The binder covers a surface of a muconolactone isomerase domain-containing protein from Actinomycetes where helices, strands and a loop meet, mixing hydrophobic side chains with charged and polar ones. It is a 70-residue minibinder that lays two helices against this patch. All structures and effects on binding described here are computed, so they are presumably sensible estimates but not measurements.

Target sequence: MPTFMVIATFDPETDLPQMKSVIAEEVAQVKVLQGEGRLTSLHISSARGTVFLGILAEDAAEAQATVQTLPMAKWWAIDVYPTDQPPA

Starting binder sequence: MEKDIEDLLKILKGLIKNGDHTVALLVYGLFRVVAEHLIGDDSVSKEDKAALRRVLAEMKRLVKEHIGNQ

Here is the predicted structure of the unmutated complex.
Amino acid sequence: MPTFMVIATFDPETDLPQMKSVIAEEVAQVKVLQGEGRLTSLHISSARGTVFLGILAEDAAEAQATVQTLPMAKWWAIDVYPTDQPPA
Amino acid sequence: MEKDIEDLLKILKGLIKNGDHTVALLVYGLFRVVAEHLIGDDSVSKEDKAALRRVLAEMKRLVKEHIGNQ
Repeated sequence: MPTFMVIATFDPETDLPQMKSVIAEEVAQVKVLQGEGRLTSLHISSARGTVFLGILAEDAAEAQATVQTLPMAKWWAIDVYPTDQPPA
Repeated sequence: MEKDIEDLLKILKGLIKNGDHTVALLVYGLFRVVAEHLIGDDSVSKEDKAALRRVLAEMKRLVKEHIGNQ
């Protein structure tokens, strides 16, 4: 199953009260995706307002849909990159 | 604005205490982007900007201390 690199940037106009209301769901969903092995890595460049997510998925559409299950993703601009994996 | 900002700081502290470091970093990163935007907005009151700066500095300190320099 291929790995996609999903690059997400934070919206500076995010509604803070609404974001506050979804944090518990975000914690739960991150744990689900990590436990299923679908979220393989997460790196945050706070200086650049950017999140890098490693996603295991069948194709790019599935990778995007996987990230969009995270409640905070409604405030992200998402770009999906297929990656070439060296042989295991 | 100040109440929501203070609430987010409390939430971040709770996430760190519970070991939910991934979401703590997401909250910090999002807050930093929003706070820097609002601090640069001339329509935002001086009082709200001061609250944003104070909380942003405290969040940065907590992340560095408990999760590591990002």

Each design is made from, and compared with, the best one so far, called the template. Substitutions are always in the binder.

## Design 1

Q: In which direction does Asp20→Glu push binding?

A: Upward, in the prediction. This residue sits in the loop between the two binder helices, and either side chain touches target Val27 and forms a salt bridge with target Lys31. The partners are unchanged, though glutamate's extra reach may ease the pairing. This design becomes the template.

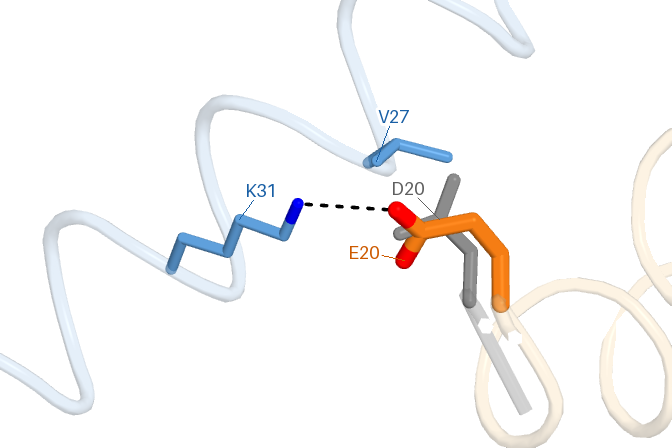
Asp20→Glu beside target Val27 and Lys31, with the old side chain gray, the new one orange and target residues blue. Dashes in these pictures mark polar contacts in a single prediction; the text follows the consensus of the predictions, so the two can differ.

## Design 2

Q: Is the Asp7→Asn + Val23→Ser variant a poorer binder than the template?

A: Yes, it is predicted to be far poorer. In the template, Asp7 in the first helix pairs with target Lys20, and Val23 in the second rests against target Glu26 and Val27. The variant cannot be placed reliably on the target, so its contacts are unknown. Losing the charge, the hydrophobic surface or both could be responsible.

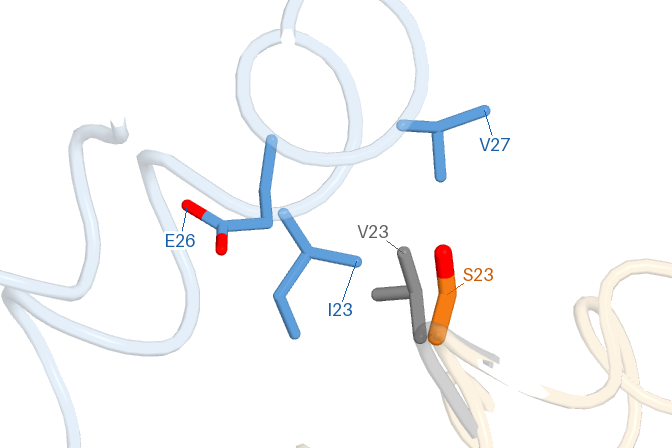
Val23→Ser, laid onto the template's pose, near target Ile23, Glu26 and Val27.

## Design 3

Q: Would Asp7→Lys + Leu8→Ile bind less well than the template?

A: Yes, less well, as modelled. Isoleucine keeps the leucine's contacts with target Leu16, Met19 and Lys20, but the new lysine replaces a salt bridge to target Lys20 with a like charge. Repulsion is a plausible cause, although the isoleucine's different shape may contribute.

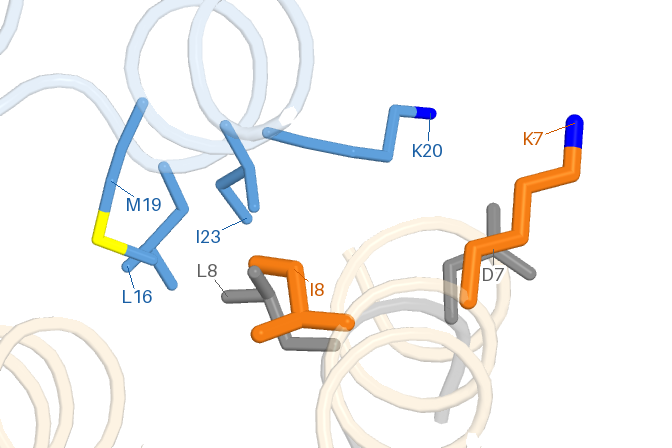
Asp7→Lys + Leu8→Ile beside target Leu16, Met19, Lys20 and Ile23.

## Design 4

Q: Is Leu8→Val worth pursuing for binding?

A: No, it is predicted to bind worse. Valine at this first-helix position still meets target Met19 and Lys20 but no longer reaches target Leu16. It seems too short to cover this hydrophobic spot.

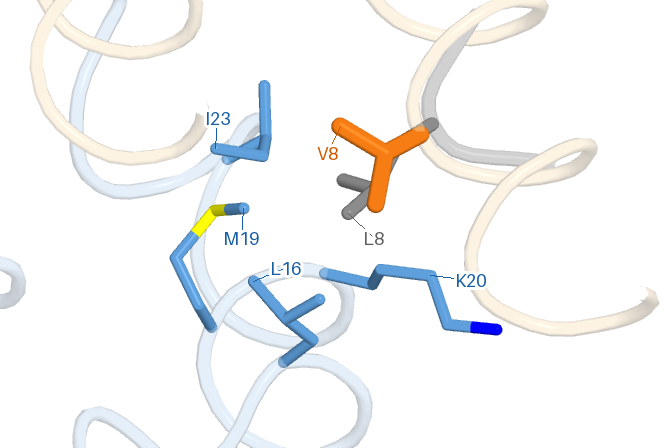
Leu8→Val facing target Leu16, Met19, Lys20 and Ile23.

## Design 5

Q: Which way does Tyr28→Trp + Arg32→Leu move binding?

A: Downward, by the computation. In the second helix, tryptophan keeps the tyrosine's contact with target Ser46, while position 32 shifts from target Ala47 to Ser46. Elsewhere the binder gains contacts with target Val30 and Gln34, but its Leu26, Leu30 and Phe31 lose target Ile44, Met72 and Leu16, respectively. These hydrophobic losses may outweigh the gains, and neither substitution can be singled out.

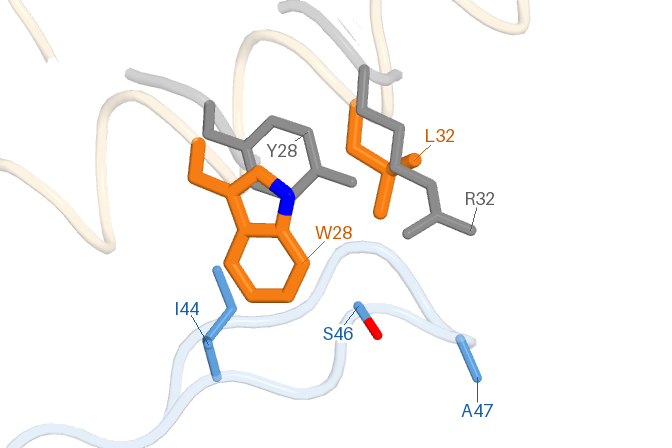
Tyr28→Trp + Arg32→Leu near target Ile44, Ser46 and Ala47.

## Design 6

Q: Does Gly29→Val + Leu30→Phe make a poorer binder than the template?

A: No, the prediction is for a roughly equivalent one. Binder Gly29, in the second helix, only grazes target Phe10 and Ser46, whereas valine engages both, along with target Ile44, Gly49 and Val51. Phenylalanine keeps the leucine's contacts with target Phe10, Thr14 and Met19 but loses Met72. Gains and losses, including some elsewhere, may cancel, and the template stays.

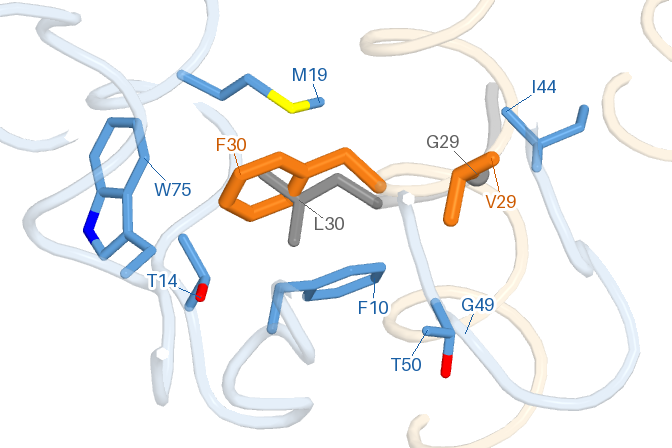
Gly29→Val + Leu30→Phe among target residues including Phe10, Thr14, Met19, Ile44 and Gly49.

## Design 7

Q: Would the Leu15→Phe variant bind the target less well?

A: Yes, it is expected to. Both side chains reach from the first helix to target Ile23, but with phenylalanine, binder Glu20, Val23 and Leu26 lose target Val27, Glu26 and Ile44, respectively. New contacts appear farther along the second helix, suggesting that the bulky ring tilts the binder.

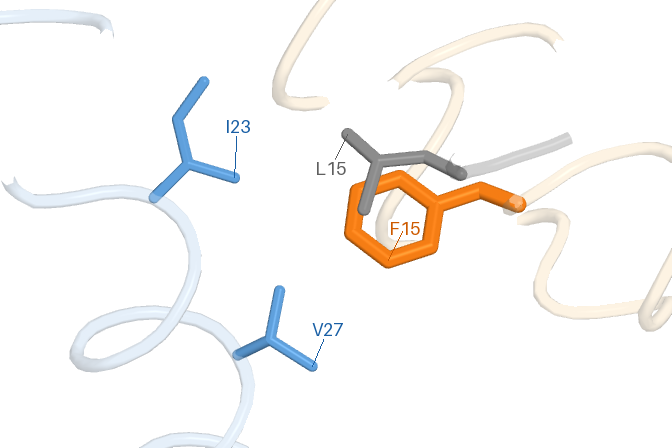
Leu15→Phe next to target Ile23 and Val27.

## Design 8

Q: Is Asp7→Gln worth taking further?

A: No, its predicted binding is weaker. Glutamine still touches target Lys20, but a neutral hydrogen bond replaces the salt bridge. This isolated change suggests that the negative charge itself matters, which also fits the designs with asparagine and lysine here.

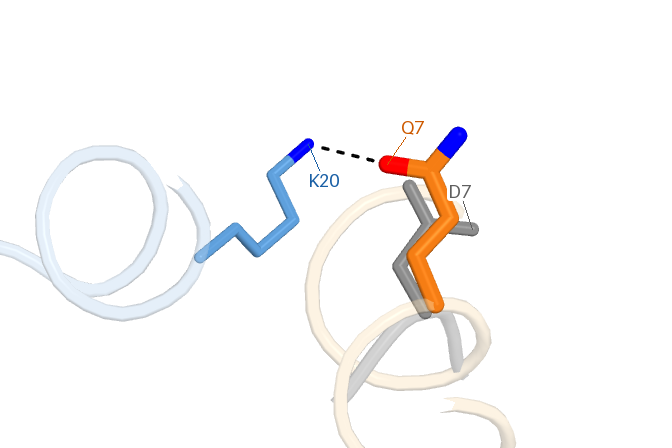
Asp7→Gln beside target Lys20.

## Design 9

Q: In which direction does Arg32→Tyr push binding?

A: Nowhere much; predicted binding stays put. Tyrosine keeps the arginine's contact with target Ala47 and adds Ser46. Elsewhere, contacts form with target Val30 and Gln34 while others with target Leu42 and Ile44 lapse. The position appears not to need a positive charge, and the template keeps Arg32.

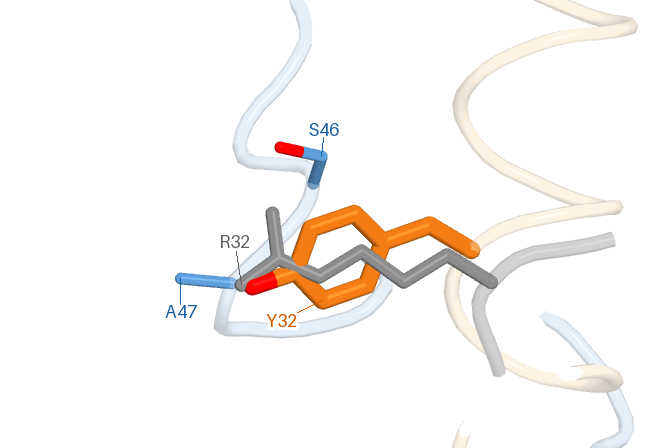
Arg32→Tyr alongside target Ser46 and Ala47.

## Design 10

Q: Is the Leu8→Glu + Leu30→Pro variant a poorer binder than the template?

A: Yes, far poorer in the prediction. Glutamate loses target Met19 and only brushes target Leu16 and Lys20, and binder Asp4 loses its salt bridge to that lysine. Proline retains target Phe10 and Met19 but gives up Thr14 and Met72. A charge at a hydrophobic spot and a proline within a helix could each be damaging.

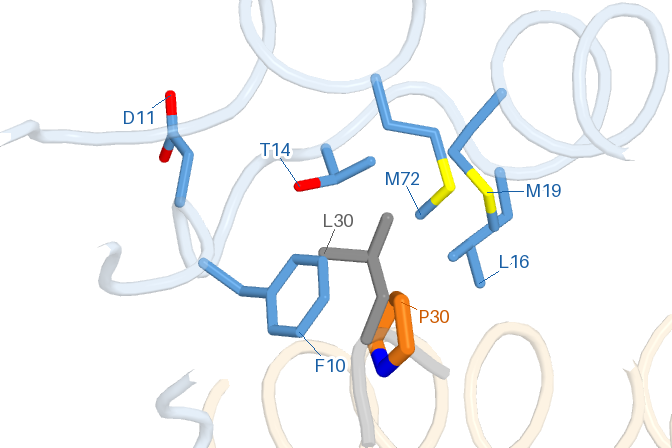
Leu30→Pro among target Phe10, Asp11, Thr14, Leu16, Met19 and Met72.

## Design 11

Q: Would Leu15→Asn + Val33→Leu bind less well than the template?

A: Yes, much less well, as computed. Leucine at 33, in the second helix, meets target Phe10 and Pro12 as valine does. Asparagine loses target Ile23 and finds no stable partner, and binder contacts with target Glu26 and Val27 also slip. This points toward a lost hydrophobic anchor at 15, though the two substitutions are not tested separately.

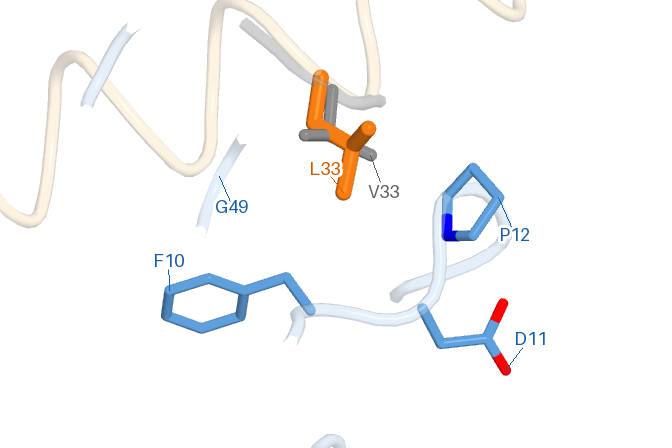
Val33→Leu near target Phe10, Asp11, Pro12 and Gly49.

## Design 12

Q: Is Leu30→Phe alone worth pursuing for binding?

A: No, it is predicted to bind far worse. The ring again keeps target Phe10, Thr14 and Met19 and loses Met72. That loss hardly explains so large a drop, but the rigid ring may fit the site poorly. Since the same substitution is about neutral alongside Gly29→Val, the valine seems to compensate.

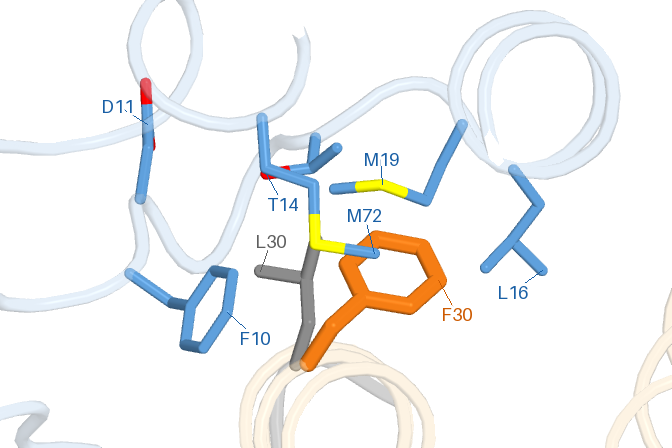
Leu30→Phe among target Phe10, Asp11, Thr14, Leu16, Met19 and Met72.

## Design 13

Q: Which way does Leu26→Phe + Leu30→Gln move binding?

A: Upward, as modelled. Phenylalanine at 26, in the second helix, keeps target Glu26, Val51, Met72 and Trp76 and trades target Ile44 for Leu42 and Leu53. Glutamine preserves the contacts of binder Leu30 and adds hydrogen bonds to target Thr14, Trp76 and the backbone of Asp11. A polar group can suit a largely hydrophobic site when it finds such partners, though this design does not separate the two effects. Both substitutions enter the template.

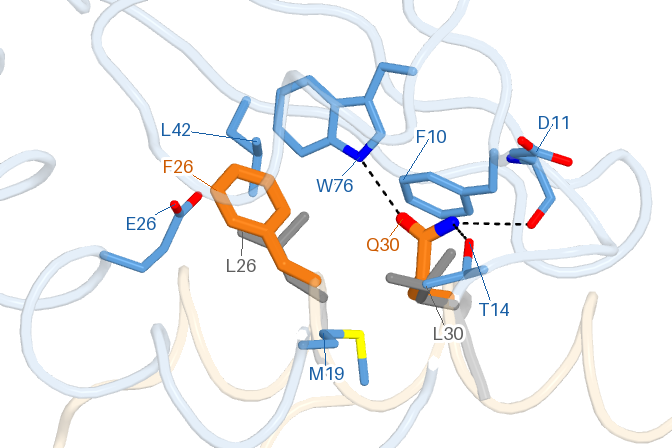
Leu26→Phe + Leu30→Gln with target Phe10, Asp11, Thr14, Met19, Glu26, Leu42 and Trp76.

## Design 14

Q: Is the Phe26→Leu + Gly29→Ala variant a poorer binder than the new template?

A: No, it is predicted to be a better one. The restored leucine keeps target Val51 and Met72 and exchanges target Glu26, Leu42, Leu53 and Trp76 for Phe10 and Ile44. Alanine settles against target Phe10 and Ser46, where glycine only skims Phe10. Its methyl group may fill a gap and steady the helix, although it cannot take sole credit. Binder Gln30 loses its hydrogen bond to target Asp11. This design becomes the template.

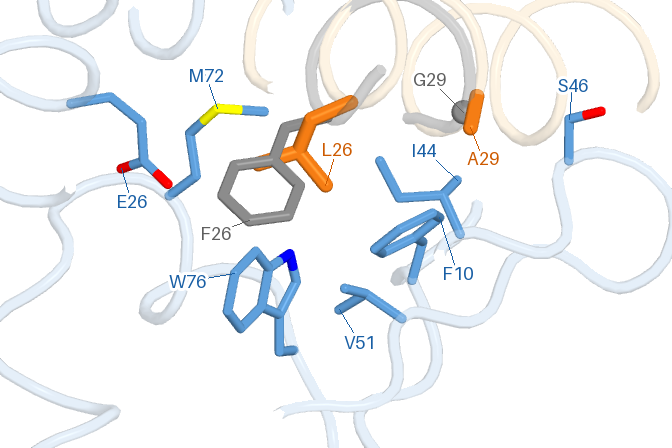
Phe26→Leu + Gly29→Ala among target residues including Phe10, Ile44, Ser46, Val51 and Met72.

## Design 15

Q: Would Arg32→Lys bind less well than the template?

A: No, it is expected to bind about as well. Arginine leans on target Ser46, while lysine makes a hydrogen bond to that residue's backbone. As with tyrosine, the position seems tolerant, and the template is unchanged.

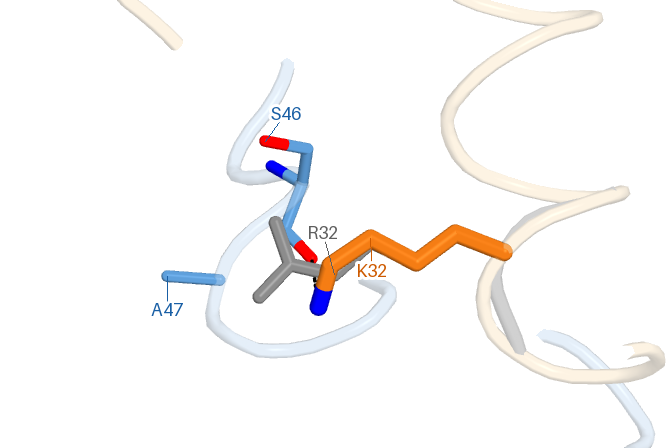
Arg32→Lys beside target Ser46 and Ala47.

## Design 16

Q: Is Leu15→Ile + Leu26→Trp worth pursuing for binding?

A: No, its predicted binding is far worse. Isoleucine still touches target Ile23. Tryptophan loses target Met72 but keeps Phe10, Ile44 and Val51 and adds target Val30, Leu42, Leu53, Leu70 and Trp76. Wider contact need not mean a better fit: the large ring may crowd the pocket, or the beta-branched isoleucine may suit the first helix less well.

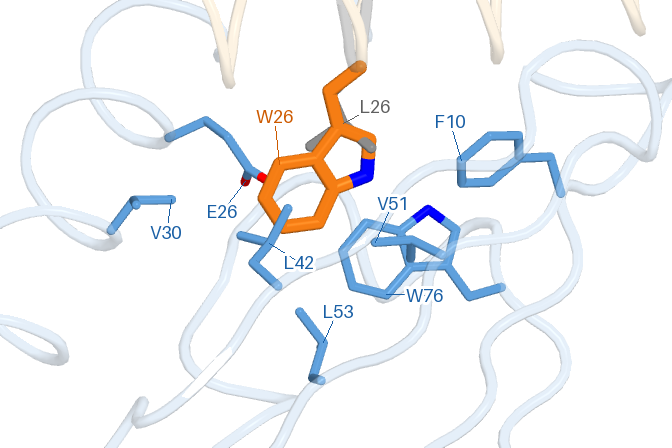
Leu26→Trp among target Phe10, Glu26, Val30, Leu42, Val51, Leu53 and Trp76.

## What the target wants

The best overall is design 14, which carries Asp20→Glu + Gly29→Ala + Leu30→Gln and is predicted, with a confidently modelled interface, to bind far better than the start.

Final binder sequence: MEKDIEDLLKILKGLIKNGEHTVALLVYAQFRVVAEHLIGDDSVSKEDKAALRRVLAEMKRLVKEHIGNQ

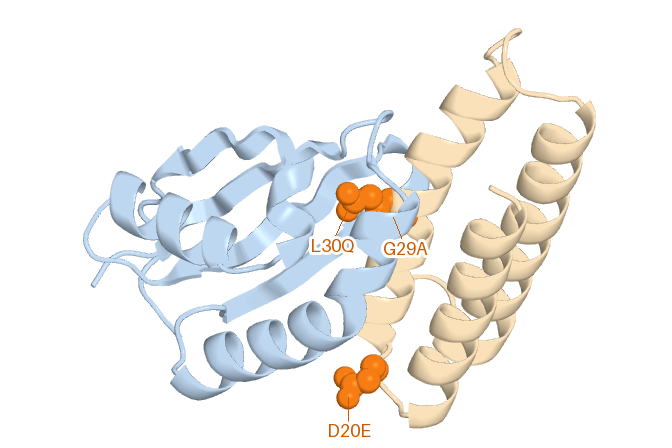
The final complex, with the target pale blue, the binder pale orange and the side chains of Asp20→Glu + Gly29→Ala + Leu30→Gln as orange spheres.

The predictions favor medium-sized hydrophobic side chains at the center of the interface: binder Leu8 against target Leu16 and Met19, binder Leu15 against target Ile23, and binder Leu26 among target Phe10, Ile44, Val51 and Met72. Beside these, they favor binder Ala29 against target Phe10 together with binder Gln30, whose amide hydrogen bonds to target Thr14 and Trp76. Acidic residues suit the target's lysines, with binder Asp4 and Asp7 facing target Lys20 and binder Glu20 facing target Lys31. Binder position 32 accepts arginine, lysine or tyrosine.

In the binder, the predictions argue against removing the negative charge at 7, shortening the side chain at 8, or introducing phenylalanine at 15 or, on its own, at 30. With less certainty, because they occur only in paired substitutions, they also disfavor polar residues at 8, 15 and 23, tryptophan at 26, and proline at 30.